The starting design is a 67-residue helical minibinder that rests its second and third helices against the strands and neighbouring loops of its target, a bacterial molybdopterin synthase sulfur carrier subunit. All structures here are predicted, and the binding outcomes are computed from them rather than measured.

Target sequence: MHIQLALFAKFSSRYPDADGGRGARDLTIEPGTTVGDIVAELGLTREPRITFVNGRHAADDRVLADGDRLALFPPVAGG

Starting binder sequence: QDEYTPEEIEELVEELYDAMEREGLKGSSKGKVFRTQLSILAEEGDEMTQEEAKALIRAMYEILKNQ

Here is the predicted structure of the unmutated complex.
């Protein structure tokens, strides 16, 4: 199944295409994949972040559906 | 506001930055959070959906409101 992955600011370097350019990517994933699974594949499990699925906050245990847009923003808290 | 144009986002970025300074948040932990979200909105707002932009804007106003 397919989702859009949008990585913002410093997270854009984690795109698998090695270019790290701006803009969303189409990602092919297995059914049953969660937000947390994608975060782990990107190496971001321990990175503070804001996570949206289809423009709404989502927890890591959210199961993704075909056509979802997953957006990851850098930490709003670090200090 | 249901949609933000790029011009409206730019104006809002300036207003939000000024509000952060008026509220004395510059240099605080909350101010660091605010500035990070503001710079993402300013630099990459055209790569966001309207719902994502609205969520960031809402979060920044909540920071101002809850100081």
């Amino acid at each position: 199944m397919h989702i859009q992955l949008a990585l913002f600011a410093k997270f854009s370097s984690r795109y698998p295409d090695a270019d790290g350019g701006r803009g969303a990517r189409d990602l092919t994933i297995e059914p049953g994949t969660t937000v947390g699974d994608i975060v782990a594949e990107l190496g971001l499990t321990r990175e503070p972040r804001i996570t949206f699925v289809n423009g709404r906050h989502a927890a890591d245990d959210r199961v993704l559906a075909d056509g979802d847009r997953l957006a990851l923003f850098p930490p709003v808290a670090g200090g | 506001q249901d949609e933000y144009t790029p011009e409206e986002i730019e104006e809002l970025v300036e207003e939000l930055y000024d509000a952060m300074e008026r509220e004395g948040l510059k240099g605080s932990s909350k101010g660091k959070v605010f500035r990070t979200q503001l710079s993402i909105l300013a630099e990459e707002g055209d790569e966001m959906t309207q719902e994502e932009a609205k969520a960031l804007i809402r979060a920044m106003y909540e920071i101002l409101k809850n100081q």

On binder helix 2, Ile40 sits among target Phe8, Ala9, Phe73 and Pro74, while Val33 meets target Val76 and Ala77. Binder Glu44 lies against target Phe8 and hydrogen-bonds to the backbone of target Ala9. Binder Asp46 and Glu47 form salt bridges with target Arg22, and Glu47 also touches target Phe8 and makes a backbone hydrogen bond to target Arg69.

In the following binder loop, Met48 contacts target Phe8 and Phe73, and Thr49 contacts target Arg69. On helix 3, Glu51 meets target Gly55 and Ala55 rests on target Phe52. Binder Glu52 lies across target Phe52 and Phe73 and forms a salt bridge with target Arg69. Each round mutates the template, meaning the best binder so far.

Round 1 changes Glu52 to Lys, and computed binding goes down. The variant has no reliable placement on the target. Lysine puts a positive charge where glutamate paired with target Arg69, so an attraction probably becomes a repulsion.

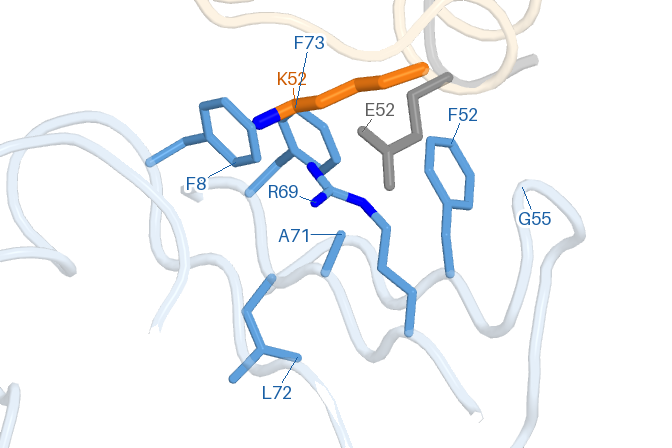
Glu52 to Lys is laid onto the earlier pose near target Phe52, Arg69 and Phe73, with the old side chain gray, the new one orange and target residues blue. Throughout, dashed lines are the polar contacts of just the one model drawn; the description keeps to bonds found in a majority of the models.

Round 2 combines Glu44 to Ile with Glu52 to Tyr, and the predicted effect is negative. No dependable complex emerges. The isoleucine side chain cannot hydrogen-bond to target Ala9, and tyrosine cannot form the salt bridge to target Arg69, so either mutation could be responsible.

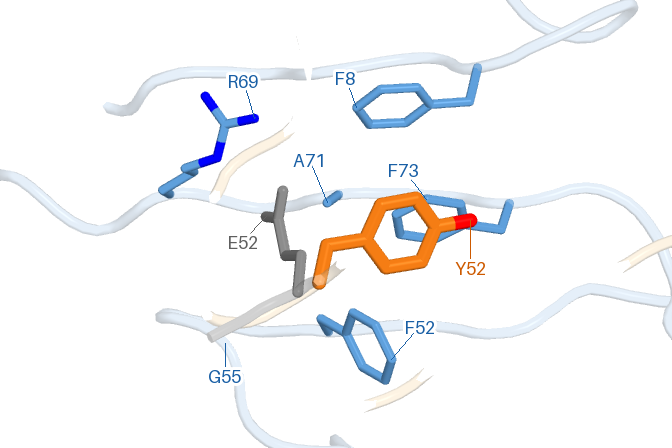
Glu52 to Tyr is overlaid on the earlier pose beside target Phe52, Arg69 and Phe73.

With Glu43 to Arg and Glu52 to Ala in round 3, the modelled interaction gets weaker. The binder's position is again uncertain. Alanine lacks the charge and reach to pair with target Arg69, while the new arginine on helix 2 may repel target Arg22, which Glu43 only grazed. The starting design remains the template.

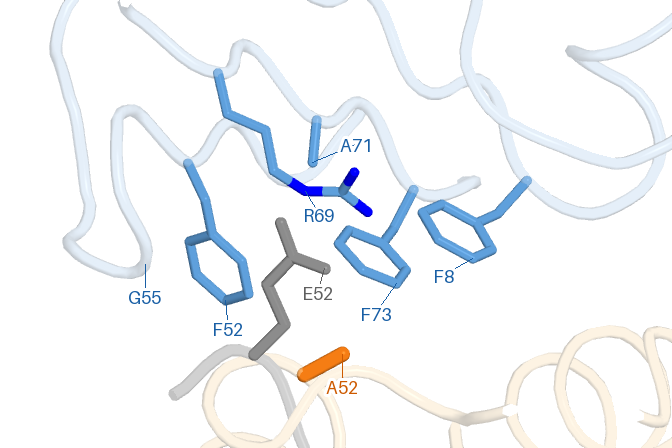
Glu52 to Ala is superimposed on the earlier pose with target Phe52, Arg69 and Phe73.

Round 4 changes Asn66 to Ala, and computed binding goes up. Neither residue, near the end of helix 3, holds a lasting contact with the target. Elsewhere, binder Thr36 gains packing against target Pro75 and Val76 and a hydrogen bond to the backbone of target Ala77. Binder Val33 leaves target Val76, and binder Glu52 leaves target Phe73. Alanine favors helices and may subtly alter how the binder sits, although that link is an inference. Ala66 is carried forward.

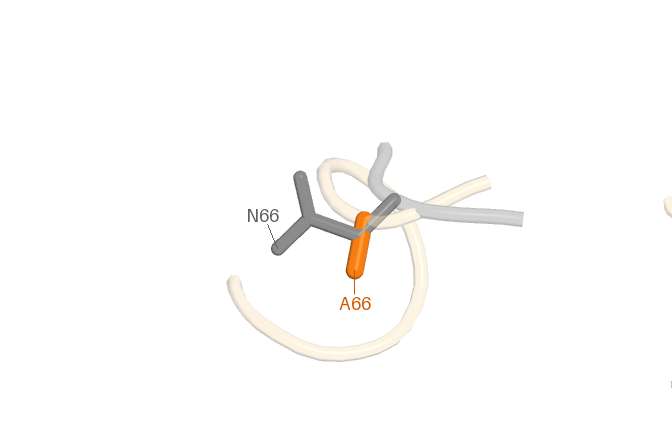
Asn66 to Ala is shown with no target residue close enough to draw.

In round 5, Leu56 to Phe makes the modelled interaction much weaker. In the template, this helix 3 leucine nestles against target Phe52 and Phe73, whereas the variant cannot be placed with confidence. Aromatic neighbours can suit a phenylalanine, but here the larger, rigid ring probably does not fit.

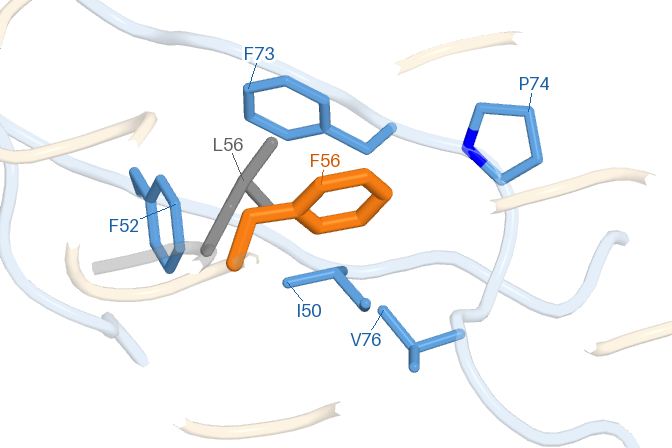
Leu56 to Phe appears with target Ile50, Phe52 and Phe73.

Round 6 tests Glu43 to Tyr, with a negative predicted effect. A glancing contact with target Arg22 becomes a backbone hydrogen bond, binder Val33 regains target Val76, and binder Glu51 regains target Gly55. However, binder Thr36 loses its hold on target Pro75, Val76 and Ala77, which may outweigh those additions.

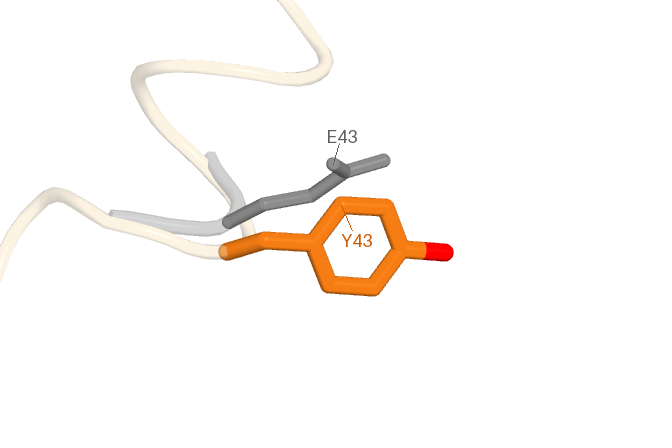
Glu43 to Tyr is shown without target residues, as none lies near enough.

Round 7 pairs Gln37 to Val with Ile40 to Leu, both on helix 2, and computed binding falls. Gln37 lay against target Ile50 and hydrogen-bonded to the backbone of target Pro74 and Pro75; valine touches target Val76 instead. Leu40 keeps target Phe8, Phe73 and Pro74 but misses Ala9. Binder Val33 picks up target Val76, and binder Met48 and Glu52 pick up target Phe73, yet the Thr36 contacts disappear again. The cost cannot be assigned to either mutation alone.

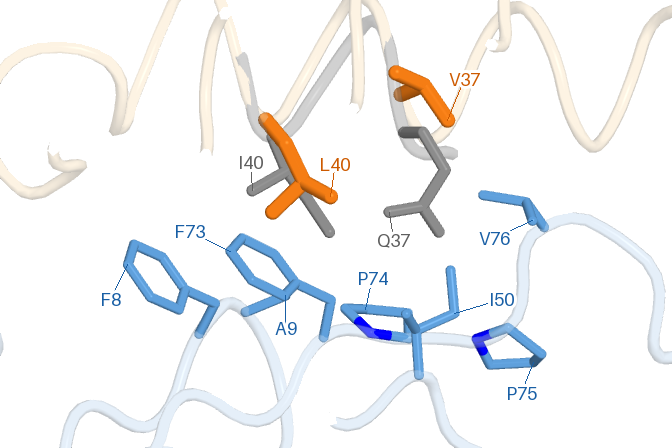
Ile40 to Leu and Gln37 to Val are drawn with target Phe8, Ala9, Ile50 and Phe73 through Val76.

Round 8 introduces Val33 to Leu and Thr49 to Gln, and the predicted effect is strongly negative. In the template, Val33 only brushes target Pro75 and Val76, while Thr49 leans on target Arg69. Both replacements are longer and might crowd the interface, but without a trustworthy pose the cause stays unresolved.

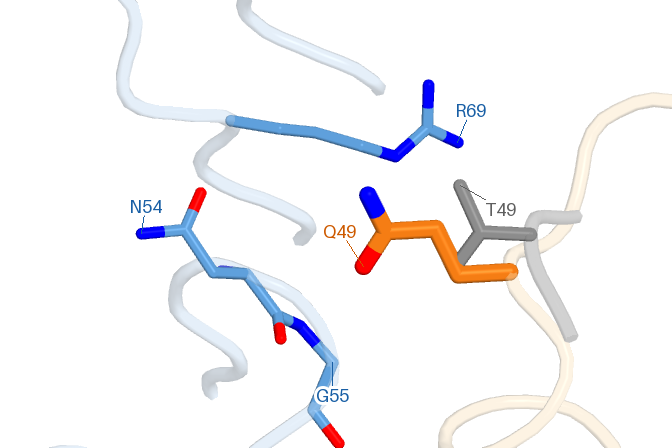
Thr49 to Gln is shown beside target Asn54, Gly55 and Arg69.

After Glu47 to Phe in round 9, computed binding drops sharply. The backbone hydrogen bond to target Arg69 survives, but the ring lies against target Arg22 and Gly23, giving up the Arg22 salt bridge and the contact with target Phe8. Binder Thr36 also loses target Pro75 and Ala77, and binder Leu56 loses target Phe52, although binder Val33 gains target Ala77. These scattered changes suggest that accommodating the ring disturbs the wider interface.

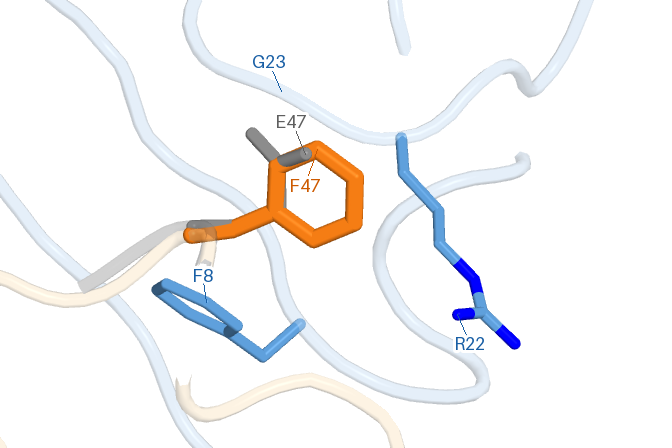
Glu47 to Phe appears with target Phe8, Arg22 and Gly23.

Round 10 changes Leu56 to Ala, and the modelled interaction becomes far weaker. No convincing bound arrangement is found. A methyl group is probably too short to cover target Phe52 and Phe73. Together with the phenylalanine result, this points to a site that needs a hydrophobic side chain of about leucine's size.

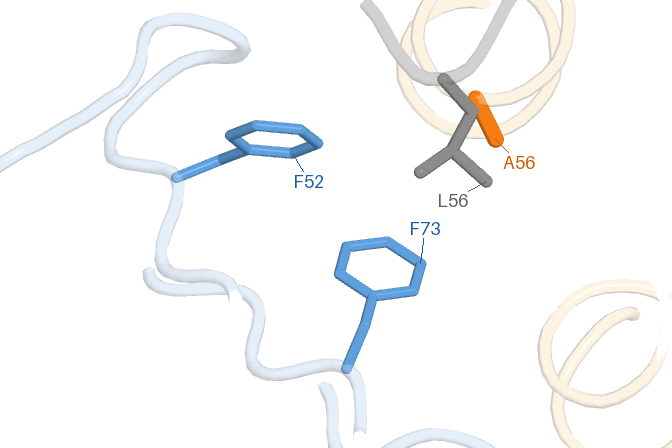
Leu56 to Ala is laid onto the earlier pose next to target Phe52 and Phe73.

Round 11 combines Gln37 to Leu with Glu47 to Leu, and the modelled interaction gets stronger. Leu37 stays against target Ile50 without glutamine's hydrogen bonds. Leu47 gives up the salt bridge but retains packing with target Phe8 and Arg22 and the backbone hydrogen bond to target Arg69. Binder Val33 also settles against target Pro75. The leucines plausibly preserve the fit while avoiding the cost of stripping water from polar groups, though their separate contributions are unknown. Both join Ala66 in the template.

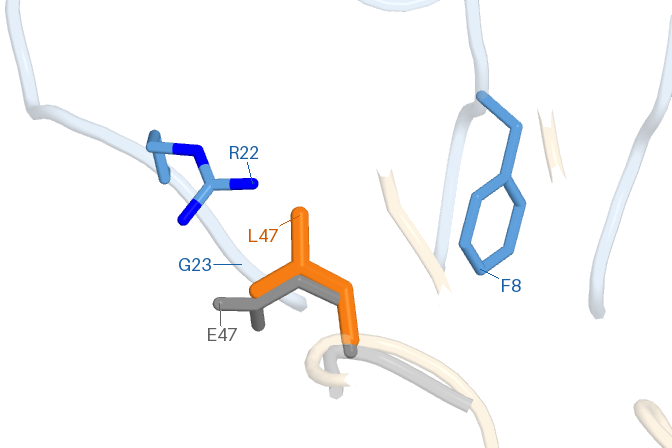
Glu47 to Leu is drawn alongside target Phe8, Arg22 and Gly23.

In round 12, Tyr4 to Leu lowers computed binding. This position lies in a loop near the binder's N terminus, and neither side chain engages the target consistently. The contacts do not explain the result.

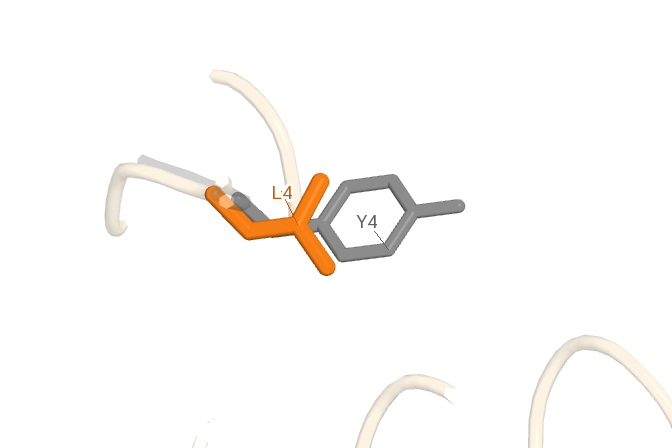
Tyr4 to Leu is shown with no target residue within drawing range.

Round 13 brings Gly45 to Ser and Ala59 to Val, and the predicted effect is positive. Position 45, on helix 2, has no stable target contact before or after. On helix 3, Val59 just reaches target His57, where alanine had no steady partner. Replacing a flexible glycine may steady the helix, and valine may add a little coverage, but neither effect is isolated. Both mutations are carried forward.

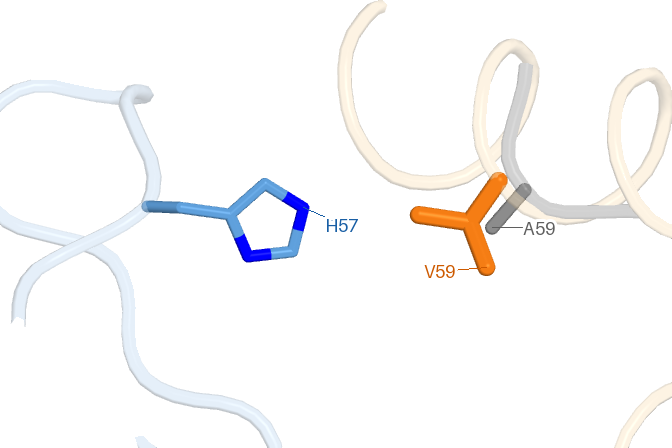
Ala59 to Val appears beside target His57.

With Leu12 to Val and Ser29 to Pro in round 14, computed binding is essentially unchanged. These positions, on helices 1 and 2 respectively, make no persistent contact with the target in either form, which is consistent with a neutral result. The template stays as it is.

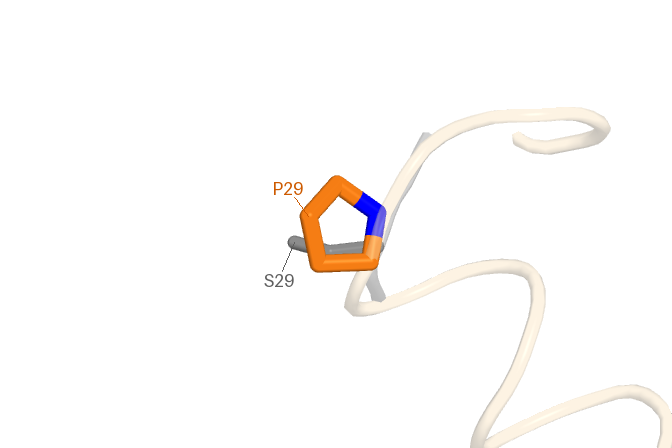
Ser29 to Pro is shown with no target residue near enough to include.

Round 15 changes Ile40 to Val, and the modelled interaction weakens. Valine still touches target Phe8 and Phe73 but no longer reaches target Ala9 or Pro74. Both side chains are hydrophobic and branched at the same carbon, so the loss likely reflects the space that isoleucine's extra carbon fills.

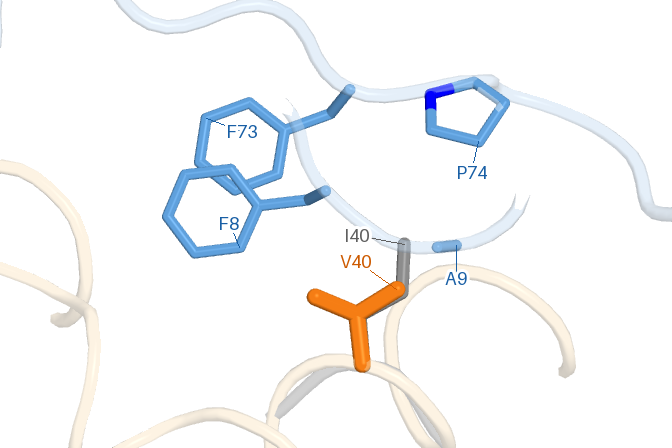
Ile40 to Val is drawn among target Phe8, Ala9, Phe73 and Pro74.

Round 16 pairs Met48 to Tyr with Glu51 to Arg, and computed binding goes down. Tyrosine contacts target Phe8 as methionine did, and position 51 continues to skim target Asn54 and Gly55. Binder Glu52, however, loses the packing it has with target Ala71 in the template. This hints at a local displacement without identifying which mutation causes it.

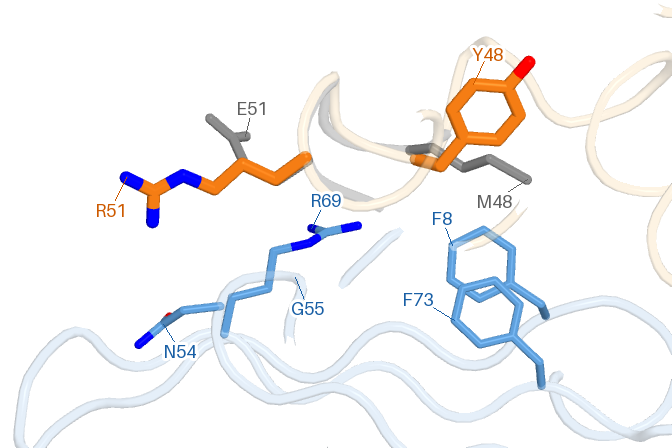
Met48 to Tyr and Glu51 to Arg appear with target Phe8, Asn54, Gly55, Arg69 and Phe73.

For Leu47 to Trp in round 17, the predicted effect is negative. Tryptophan keeps target Phe8 and the backbone hydrogen bond to target Arg69, but trades packing on target Arg22 for Gly23. Phenylalanine here also extended to that glycine, suggesting that aromatic rings overshoot the space that leucine occupies.

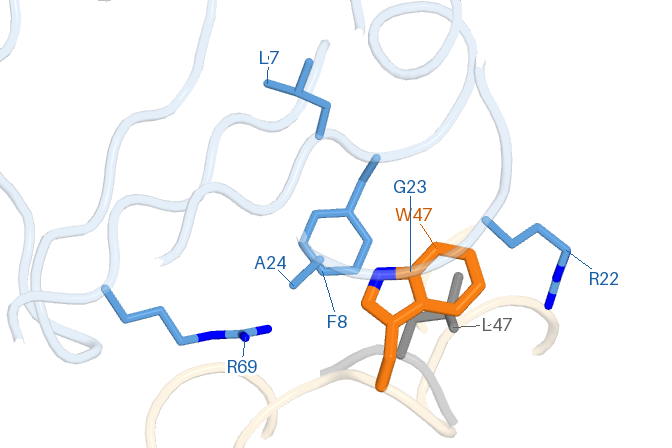
Leu47 to Trp is shown with target Phe8, Arg22, Gly23 and Arg69.

Round 18 makes Lys32 to Arg and Glu51 to Asp, and the modelled interaction stays about the same. On helix 2, Lys32 grazes target Pro75 and Val76, and arginine grazes only Pro75. Either acid at position 51 lightly touches target Asn54 and Gly55. These peripheral sites appear to tolerate mutations that preserve charge, and the template is retained.

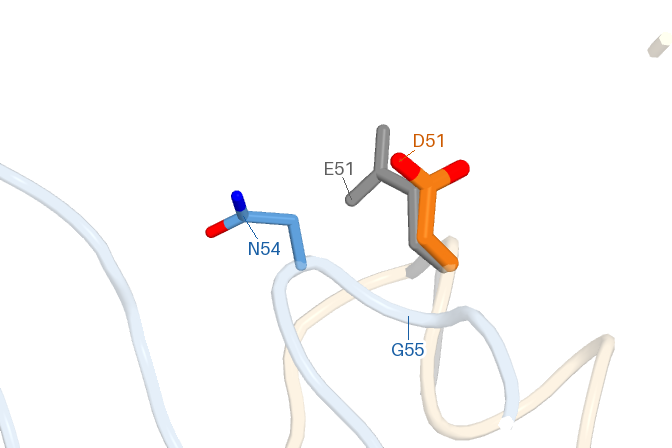
Glu51 to Asp is drawn next to target Asn54 and Gly55.

Round 19 combines Glu52 to Ile with Ala55 to Ile, and computed binding falls steeply. The variant has no well-defined position on the target. Glu52 had supplied packing with target Arg69 and Ala71 as well as the Arg69 salt bridge, and Ala55 had sat against target Phe52. Loss of the charge and crowding at position 55 are both plausible causes.

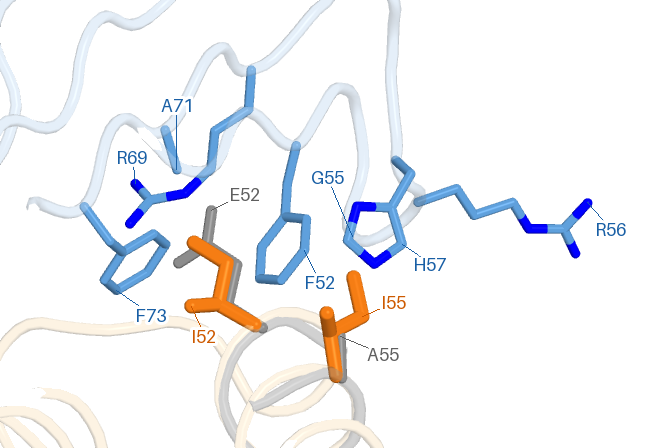
Glu52 to Ile and Ala55 to Ile are overlaid on the earlier pose near target Phe52, Arg69, Ala71 and Phe73.

The best design overall is the template from round 13, which carries Gln37 to Leu, Gly45 to Ser, Glu47 to Leu, Ala59 to Val and Asn66 to Ala. Its modelled interaction is far stronger than that of the starting design, and its interface is predicted with confidence.

Final binder sequence: QDEYTPEEIEELVEELYDAMEREGLKGSSKGKVFRTLLSILAEESDLMTQEEAKALIRVMYEILKAQ

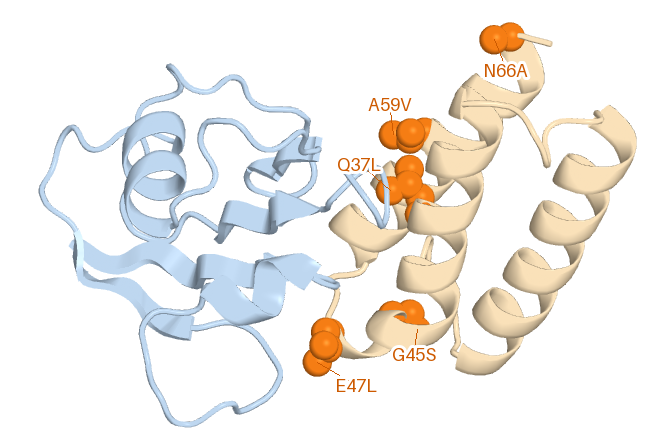
The whole final complex shows the target in pale blue and the binder in pale orange, with side chains that differ from the start as orange spheres.

Against this target, the predictions favor closely fitted aliphatic side chains over the hydrophobic surface formed by target Phe8, Ile50, Phe52 and Phe73. The clearest cases are binder Ile40, where shortening lowers computed binding, and Leu56, where both a smaller and a larger residue lower it greatly. Leucines at binder positions 37 and 47 are favored as a pair, and Met48 and the small Ala55 complete this face, although neither is tested alone.

Around that core, the predictions favor keeping binder Glu52 opposite target Arg69. Every variant that replaces it has weaker computed binding, though only the lysine is tested in isolation. The best model also retains binder Asp46 against target Arg22, binder Thr49 against target Arg69, and hydrogen bonds from binder Glu44 and Thr36 to the target backbone at Ala9 and Ala77, respectively. Outside the main contacts, binder Ala66 is favored, as are Ser45 and Val59 together. The models argue against aromatic rings at binder positions 47 and 56, shorter side chains at 40 and 56, a positive charge at 52, and mutations that draw Thr36 away from the target's Pro75 to Ala77 loop.